Shaping a minibinder for a DUF3293 domain

The starting design is a helical, 91-residue minibinder that lays its first and fourth helices against a DUF3293 domain-containing protein from Verrucomicrobiales. Every structure and outcome here comes from prediction, and no binding has been measured.

Target sequence: MKEEYHKTLFTIDLERTSFPNHFFIITAHNPFGEIVPDEKNDKNNTLLLEAIQASKWNHFPVTSQCEDHAEAGFGVKCSRVEAITLGKQFRQNAIYEICDDQVVLVDCQEIEADEMVAKWSELLAPTS

Starting design: SEEKEKKREKIIRRIIATLKVLKEISKYYGDKNRLKKVKELIEIFKKQKFNEKAYELIEELREELKNDKSLSYQSKRFFSLLEELKKVDSQ

Backbone model:
């Protein structure tokens, strides 16, 4: 196996939130995939949260983690157009769309077709 | 050795990543006590300055996370990585 990727999991605090059957995961970390200092990632995510709150969309924190990397983000209940607009605003190449148990990678430049990634139940970190 | 140090640094990076997950969740929900501990621990692991206070904070966080069902994956990961670091440091 050329790559041991497989280990990115999403964490949601299920004691404090329940997630809907359709939402988007959006981060402002590492714009255009460029690694930036933690302080800049924190600032960018604060601005993203403020934009989400100004629009009054339901949202909750979602973090992703692989072995030695983590990104903070938000699950956001909004339309696909609204989610893509946020991704563009915060210079993201792609965002995730969760629809029931399916995870789709959505290109924010709207050039590439949707990419089916996995089942949400496989990517959500276990609680037990 | 160079091998031991590379392994140690990788474990520390993984600990920091786990703490960053806890930081963001704590920040969002306004868990100010946990947020303060986690932010301090992130800096301790980045600088690798492990004094008596650092070990107290680690133990406080461990006790707090023991019973947290929604964060059990992150808790188990944090505990496991701390154990790995202990083993590397004891060699």
């Amino acid at each position: 196996m050329k790559e041991e990727y497989h280990k990115t999991l999403f964490t949601i605090d299920l004691e404090r939130t329940s997630f809907p059957n359709h939402f988007f995961i959006i981060t402002a970390h590492n714009p255009f995939g460029e690694i930036v200092p933690d302080e800049k990632n924190d600032k960018n995510n604060t601005l993203l949260l403020e934009a989400i709150q100004a629009s009054k969309w339901n949202h909750f924190p979602v973090t992703s983690q692989c072995e030695d990397h983590a990104e903070a983000g938000f699950g956001v209940k909004c339309s696909r157009v609204e989610a893509i607009t946020l991704g563009k605003q915060f210079r993201q190449n792609a965002i995730y769309e969760i629809c029931d148990d399916q995870v789709v990678l959505v290109d924010c430049q709207e050039i590439e077709a949707d990419e089916m990634v996995a089942k949400w139940s496989e990517l959500l970190a276990p609680t037990s | 050795s160079e091998e031991k140090e590379k392994k140690r640094e990788k474990i520390i990076r993984r600990i920091i990543a786990t703490l960053k997950v806890l930081k963001e969740i704590s920040k969002y929900y306004g868990d100010k006590n946990r947020l303060k501990k986690v932010k301090e621990l992130i800096e301790i692991f980045k600088k690798q300055k492990f004094n008596e206070k650092a070990y107290e904070l680690i133990e406080e966080l461990r006790e707090e996370l023991k019973n947290d069902k929604s964060l059990s994956y992150q808790s188990k990961r944090f505990f496991s990585l701390l154990e790995e670091l202990k083993k590397v440091d004891s060699q």

Helix 1 crosses the target's strands, with V21 on target T11, T63 and Q65, and Y28 on target H59, F60, P61 and F74. Its basic side chains pair with target D38, D42, E67 and D68. Helix 4 sets Y73 against target L9, A125 and P126, and Q74 against target T11. Each trial mutates the parent sequence, meaning the best design so far. Residues belong to the binder unless marked as the target's.

Trial 1. What does S70G do in the loop before helix 4? Result: the modelled interface improves, and S70G enters the parent sequence. Serine hydrogen-bonds to target D13 and rests against target E15, whereas glycine only grazes them. Elsewhere, K27 gains a hydrogen bond to target T46 and Y28 reaches target L49. A more flexible loop may let the helices settle differently.

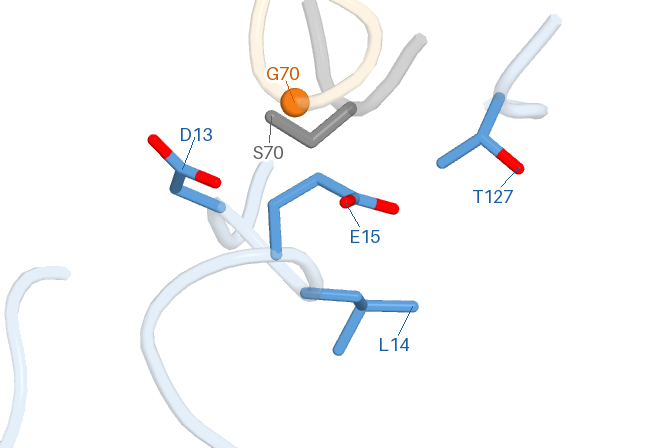
S70G beside target D13, L14, E15 and T127, with the old side chain gray, the new one orange and target residues blue. Each close-up shows one of several predicted models, with close polar atoms joined by dashes; the text follows the consensus of the predictions, so the two can differ.

Trial 2. How does K27N+K46R+G70R fare? Result: predicted affinity is much lower. N27 loses lysine's hydrogen bond to target T46, R46 in helix 2 keeps the salt bridge to target D38, and R70 lies against target D13. The links from R13 to target D68 and T18 to target Q65 disappear. Bulk at position 70 may shift the binder, but no mutation is tested alone.

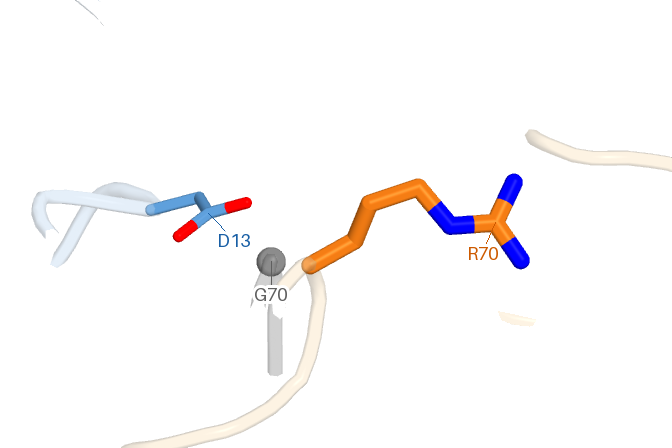
G70R near target D13, with the old binder laid onto the new pose.

Trial 3. What follows from R14Y+A17Q+K69Y? Result: the modelled interface deteriorates sharply. In helix 1, Y14 still covers target E67 and D68 but cannot form arginine's salt bridge, and Q17 only brushes target A70. The loop's Y69 adds a backbone hydrogen bond to target E15. Again R13 and T18 lose their polar links, perhaps because larger side chains displace the helix.

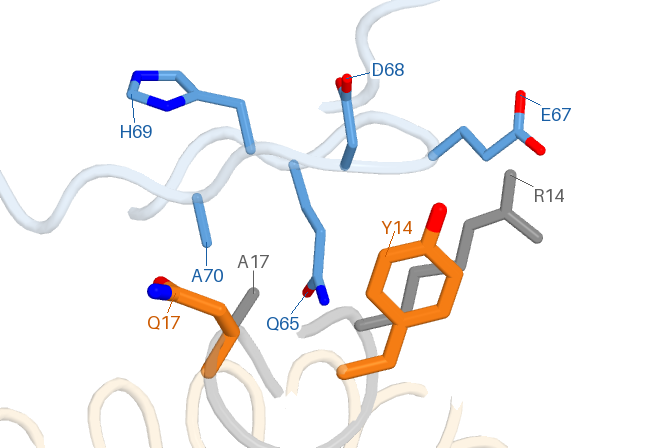
R14Y+A17Q with target Q65, E67, D68, H69 and A70.

Trial 4. And Y28K+K69P? Result: predicted affinity is far lower, and no reliable pose emerges. In the parent sequence, Y28 lies on target L49, H59, P61 and F74 and hydrogen-bonds to target H59, while K69 touches target E15. Lysine probably suits the largely nonpolar patch poorly, though proline could also distort the loop.

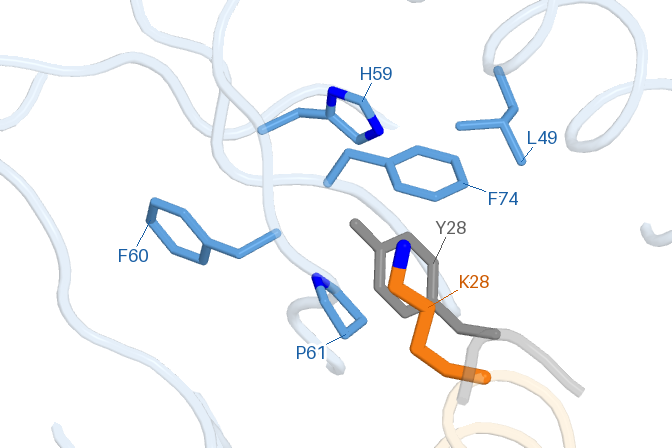
Y28K with target L49, H59, P61 and F74.

Trial 5. What happens to helix 1 with I25M+Y29Q? Result: the modelled interface deteriorates markedly. I25 hardly reaches target T63, while M25 extends to target T11 and D13. Q29 hydrogen-bonds to target D13 and stays against target R16, but gives up tyrosine's contact with target P61. The new contacts may not repay the loss of a broad ring against proline.

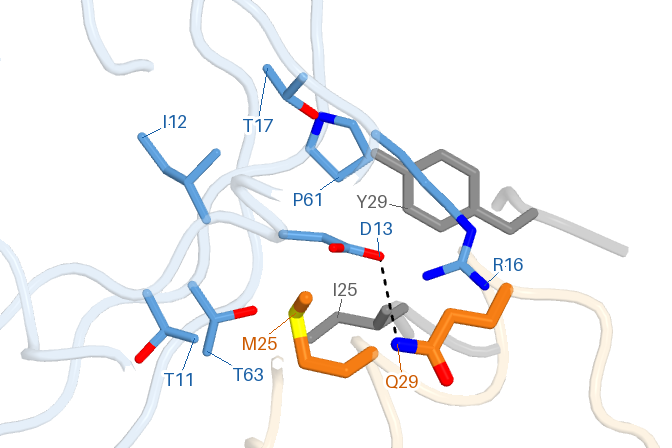
I25M+Y29Q with target T11, D13, R16, P61 and T63.

Trial 6. Where does A17F+Y28L+K46Y lead? Result: to much lower predicted affinity, with no trustworthy placement of the binder. Leucine is nonpolar but lacks Y28's ring and hydroxyl, and Y46 cannot form a salt bridge to target D38. F17 also adds bulk where alanine skims target Q65 and H69. Any of these could be responsible.

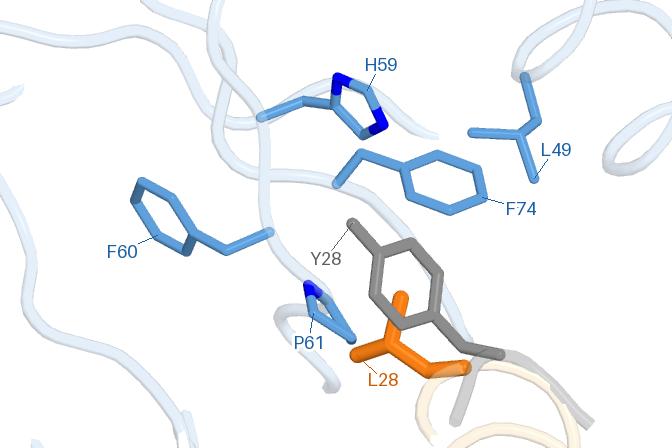
Y28L, laid onto the earlier pose, with target L49, H59, P61 and F74.

Trial 7. What is the effect of V21T+L71F? Result: predicted affinity is lower. T21 stays on target T63, but replaces a methyl with a hydroxyl, which may be costly to bury. In the loop, F71 rests on target D13, which leucine scarcely touches, and Y73 loses contact with target T11. The two mutations' effects cannot be separated.

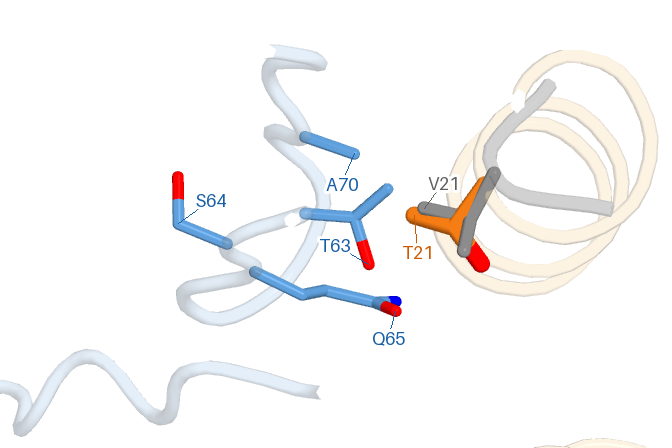
V21T with target T63, S64, Q65 and A70.

Trial 8. What do the aspartates of K27D+N67D bring? Result: the modelled interface deteriorates. D27 loses the hydrogen bond to target T46, while loop position 67 has no stable target contact before or after. Added negative charge may be unwelcome on a helix that passes target D38 and D42.

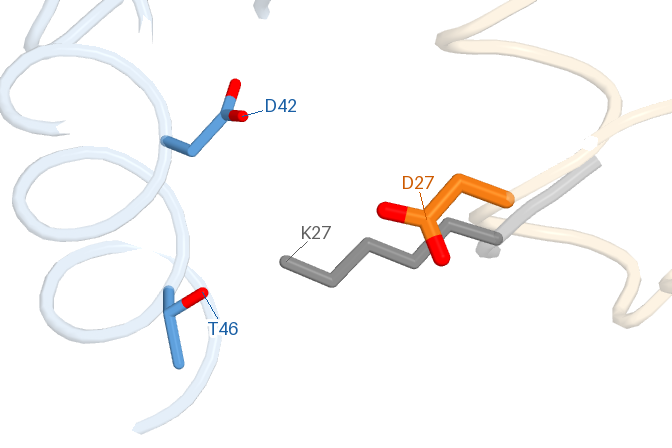
K27D with target D42 and T46.

Trial 9. What does R14L do by itself? Result: predicted affinity is essentially unchanged, and the parent sequence stays. Leucine keeps the packing on target E67 and D68, while K10 takes over the salt bridge to target E67. Arginine therefore seems dispensable here, possibly because its neighbor can supply the charge.

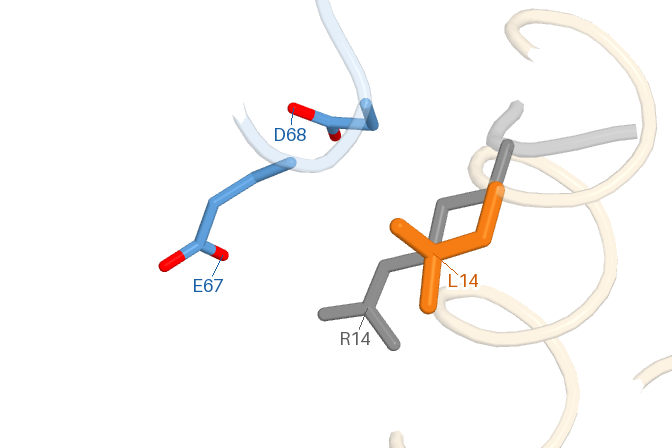
R14L with target E67 and D68.

Trial 10. And the combination R14L+L71F+Q74Y? Result: the modelled interface deteriorates greatly. L14 keeps only target D68, and F71 meets target R16. Y74 trades glutamine's hydrogen bond to target T11 for one to target T63, while Y73 leaves target L9. Since R14L alone is neutral, suspicion falls on the added rings.

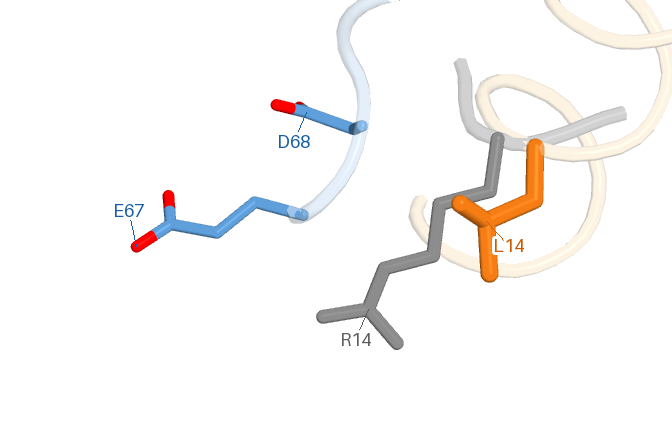
R14L in this combination, with target E67 and D68.

Trial 11. How does T18Y+Y29E+R77W turn out? Result: predicted affinity is far lower, and the pose is unresolved. In the parent sequence, T18 hydrogen-bonds to target Q65, and R77 in helix 4 to the backbone of target C66 and E67. Large rings may crowd that polar edge, while E29 removes the ring from target P61 and places an acid near target D13.

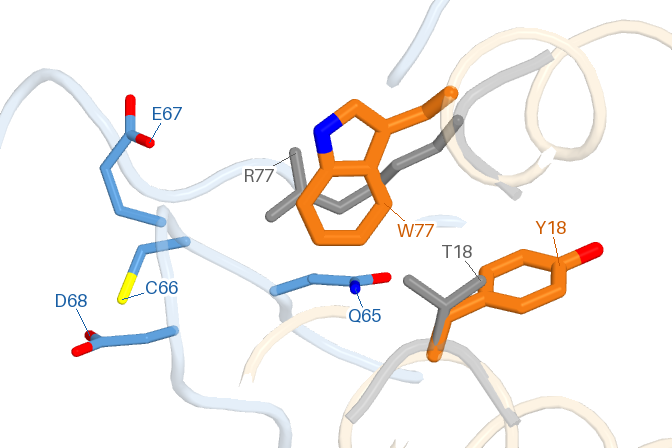
T18Y+R77W, laid onto the earlier pose, with target Q65, C66, E67 and D68.

Trial 12. What about L22I+E24S+S75A? Result: the modelled interface improves, and all three mutations join the parent sequence. E24 sits close to the like charge of target D42, whereas S24 is neutral and hydrogen-bonds to target T63. V21 also regains target T11 and Q65. Relief of repulsion is a plausible cause, although positions 22 and 75, without stable target contacts, might help through the binder's own fold.

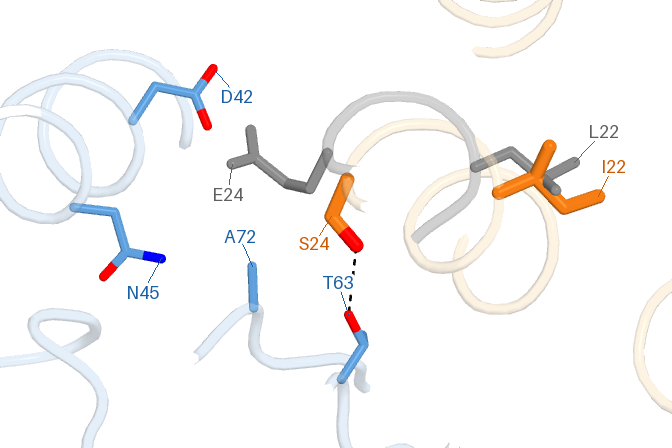
L22I+E24S with target D42, N45, T63 and A72.

Trial 13. What comes of R13N+V21Q+Y73L? Result: predicted affinity is substantially lower. N13 touches target D68 without arginine's salt bridge. Q21 gains hydrogen bonds to target Q65 and the backbone of target S64 but leaves target T11, and L73 loses tyrosine's reach to target L9 and P126. New hydrogen bonds apparently do not offset these losses.

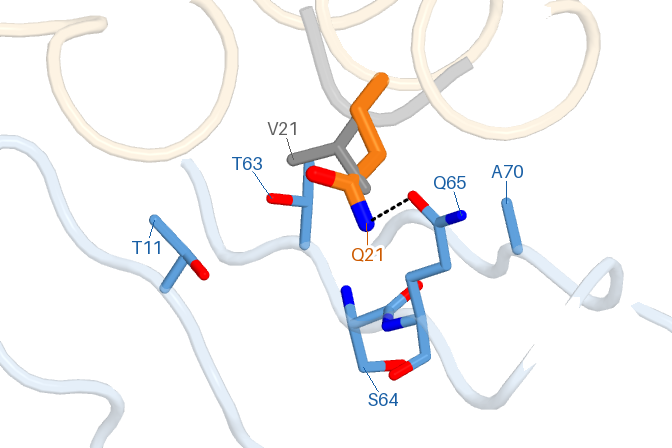
V21Q with target T11, T63, S64 and Q65.

Trial 14. What does S24M+Y28R+Q74L do? Result: the modelled interface deteriorates severely, leaving no dependable pose. M24 and L74 cannot make their predecessors' side-chain hydrogen bonds to target T63 and T11, respectively, and R28 brings charge to the patch around target P61 and F74. Every Y28 replacement has now lost the pose, which suggests an anchor, though other mutations always accompany it.

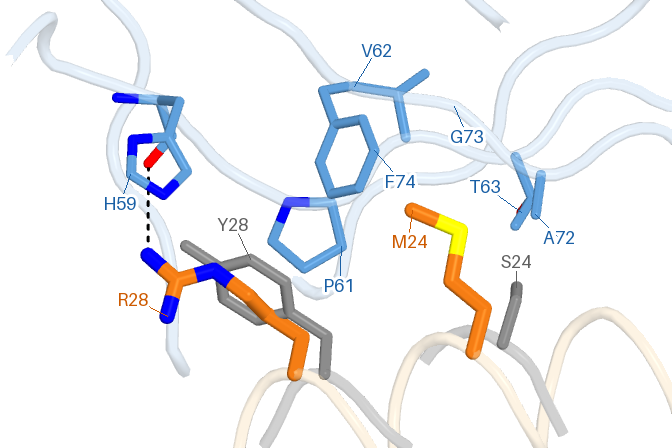
S24M+Y28R with target H59, P61, T63, A72 and F74.

Trial 15. How does Y29H+S72I+Y73I compare? Result: predicted affinity is much lower. H29 hydrogen-bonds to target D13 and R16 but leaves target P61. In helix 4, I72 loses serine's hydrogen bond to the backbone of target S128, and I73 no longer reaches target L9. As in trials 5 and 13, smaller side chains seem to cover less of the tyrosines' sites.

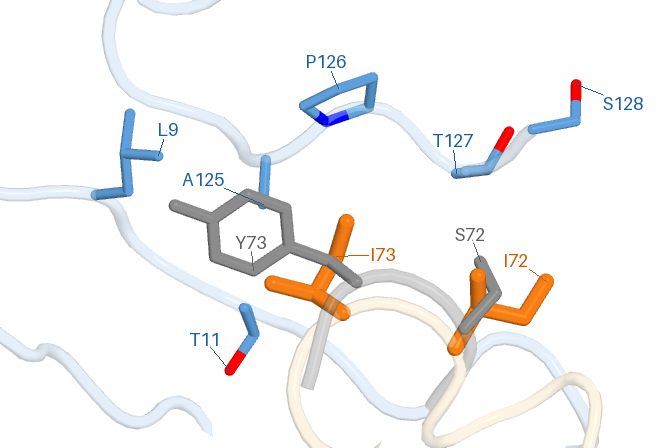
S72I+Y73I with target L9, A125, P126, T127 and S128.

Trial 16. What does N33D do in helix 2? Result: the modelled interface is about the same, and the mutation is not kept. Neither side chain makes a lasting target contact, so the added charge probably lies too far away to matter.

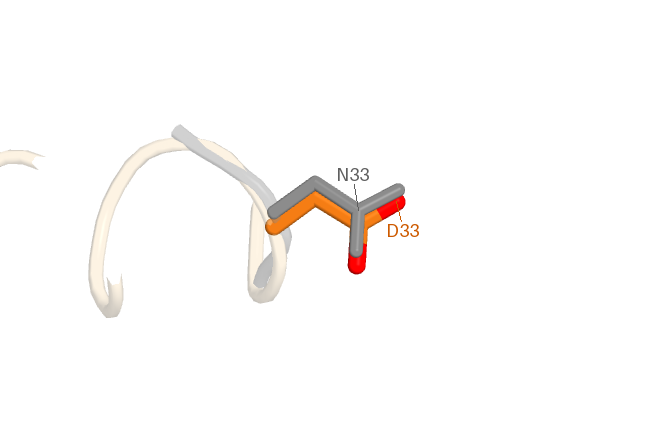
N33D, with no target residue close enough to draw.

Trial 17. What is the outcome of R13K+K23Q? Result: predicted affinity barely moves, and the parent sequence stands. The salt bridges from R13 to target D68 and K23 to target D42 both go, while K10 gains one to target E4. Such pairs may contribute little individually because water competes for the charges.

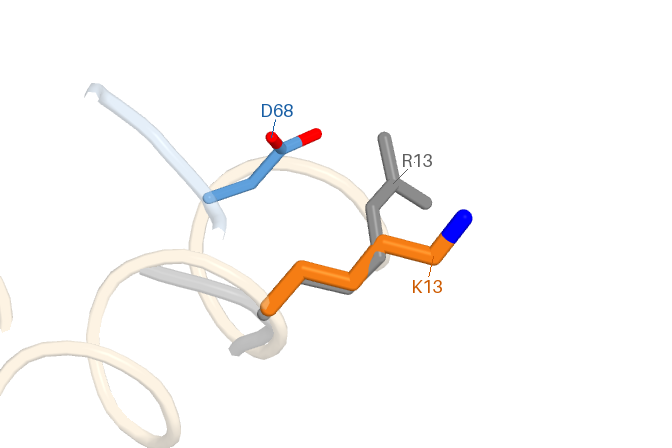
R13K with target D68.

Trial 18. And R13L+A17T? Result: the modelled interface holds level, and neither mutation is retained. L13 replaces the salt bridge to target D68 with packing. T17 keeps alanine's contacts and adds a hydrogen bond to the backbone of target D68, while T18 loses its own to target Q65. Gains and losses may cancel.

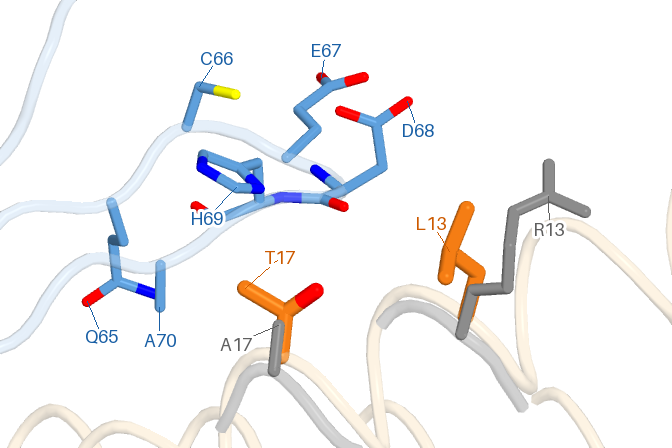
R13L+A17T with target Q65, D68, H69 and A70.

Trial 19. What does R14E+R77K produce? Result: predicted affinity is higher, and both mutations are kept. E14 still lies on target E67 and D68 despite their like charge, and K10 takes up the salt bridge to target E67, as in trial 9. K77 exchanges arginine's hydrogen bond to the backbone of target E67 for packing on target Q65. Glutamate might help position K10 along the helix, but the contacts do not clearly explain the gain.

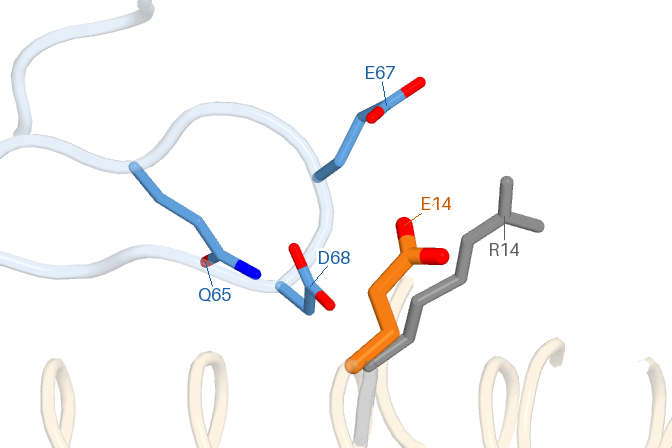
R14E with target Q65, E67 and D68.

The best design carries R14E+L22I+E24S+S70G+S75A+R77K. Its predicted affinity is far higher than that of the starting design, and its interface is modelled with confidence.

Final design: SEEKEKKREKIIREIIATLKVIKSISKYYGDKNRLKKVKELIEIFKKQKFNEKAYELIEELREELKNDKGLSYQAKKFFSLLEELKKVDSQ

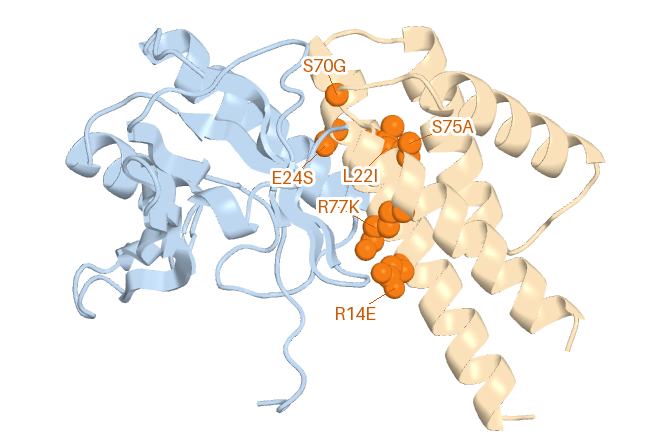
The final complex, with the target pale blue, the binder pale orange and side chains that differ from the start as orange spheres.

What does this target want from a binder? The predictions favor tyrosines at 28, against target H59, P61 and F74; at 29, against target R16 and P61; and at 73, against target L9, A125 and P126. They favor a compact nonpolar V21 over the central strands, with polar T18, S72 and Q74 hydrogen-bonding to target Q65, S128 and T11, respectively. Most of this evidence comes from combined mutations, so these preferences are inferences.

Glycine is favored at 70, a small neutral side chain at 24, and lysine at 77 when paired with E14. Basic residues complement the target's acidic rim, but the salt bridges from 13, 14 and 23 appear replaceable. The predictions argue against removing the interface tyrosines, making 21 polar, placing acids at 24 or 27, or adding bulk at 17, 18, 70, 71 or 74.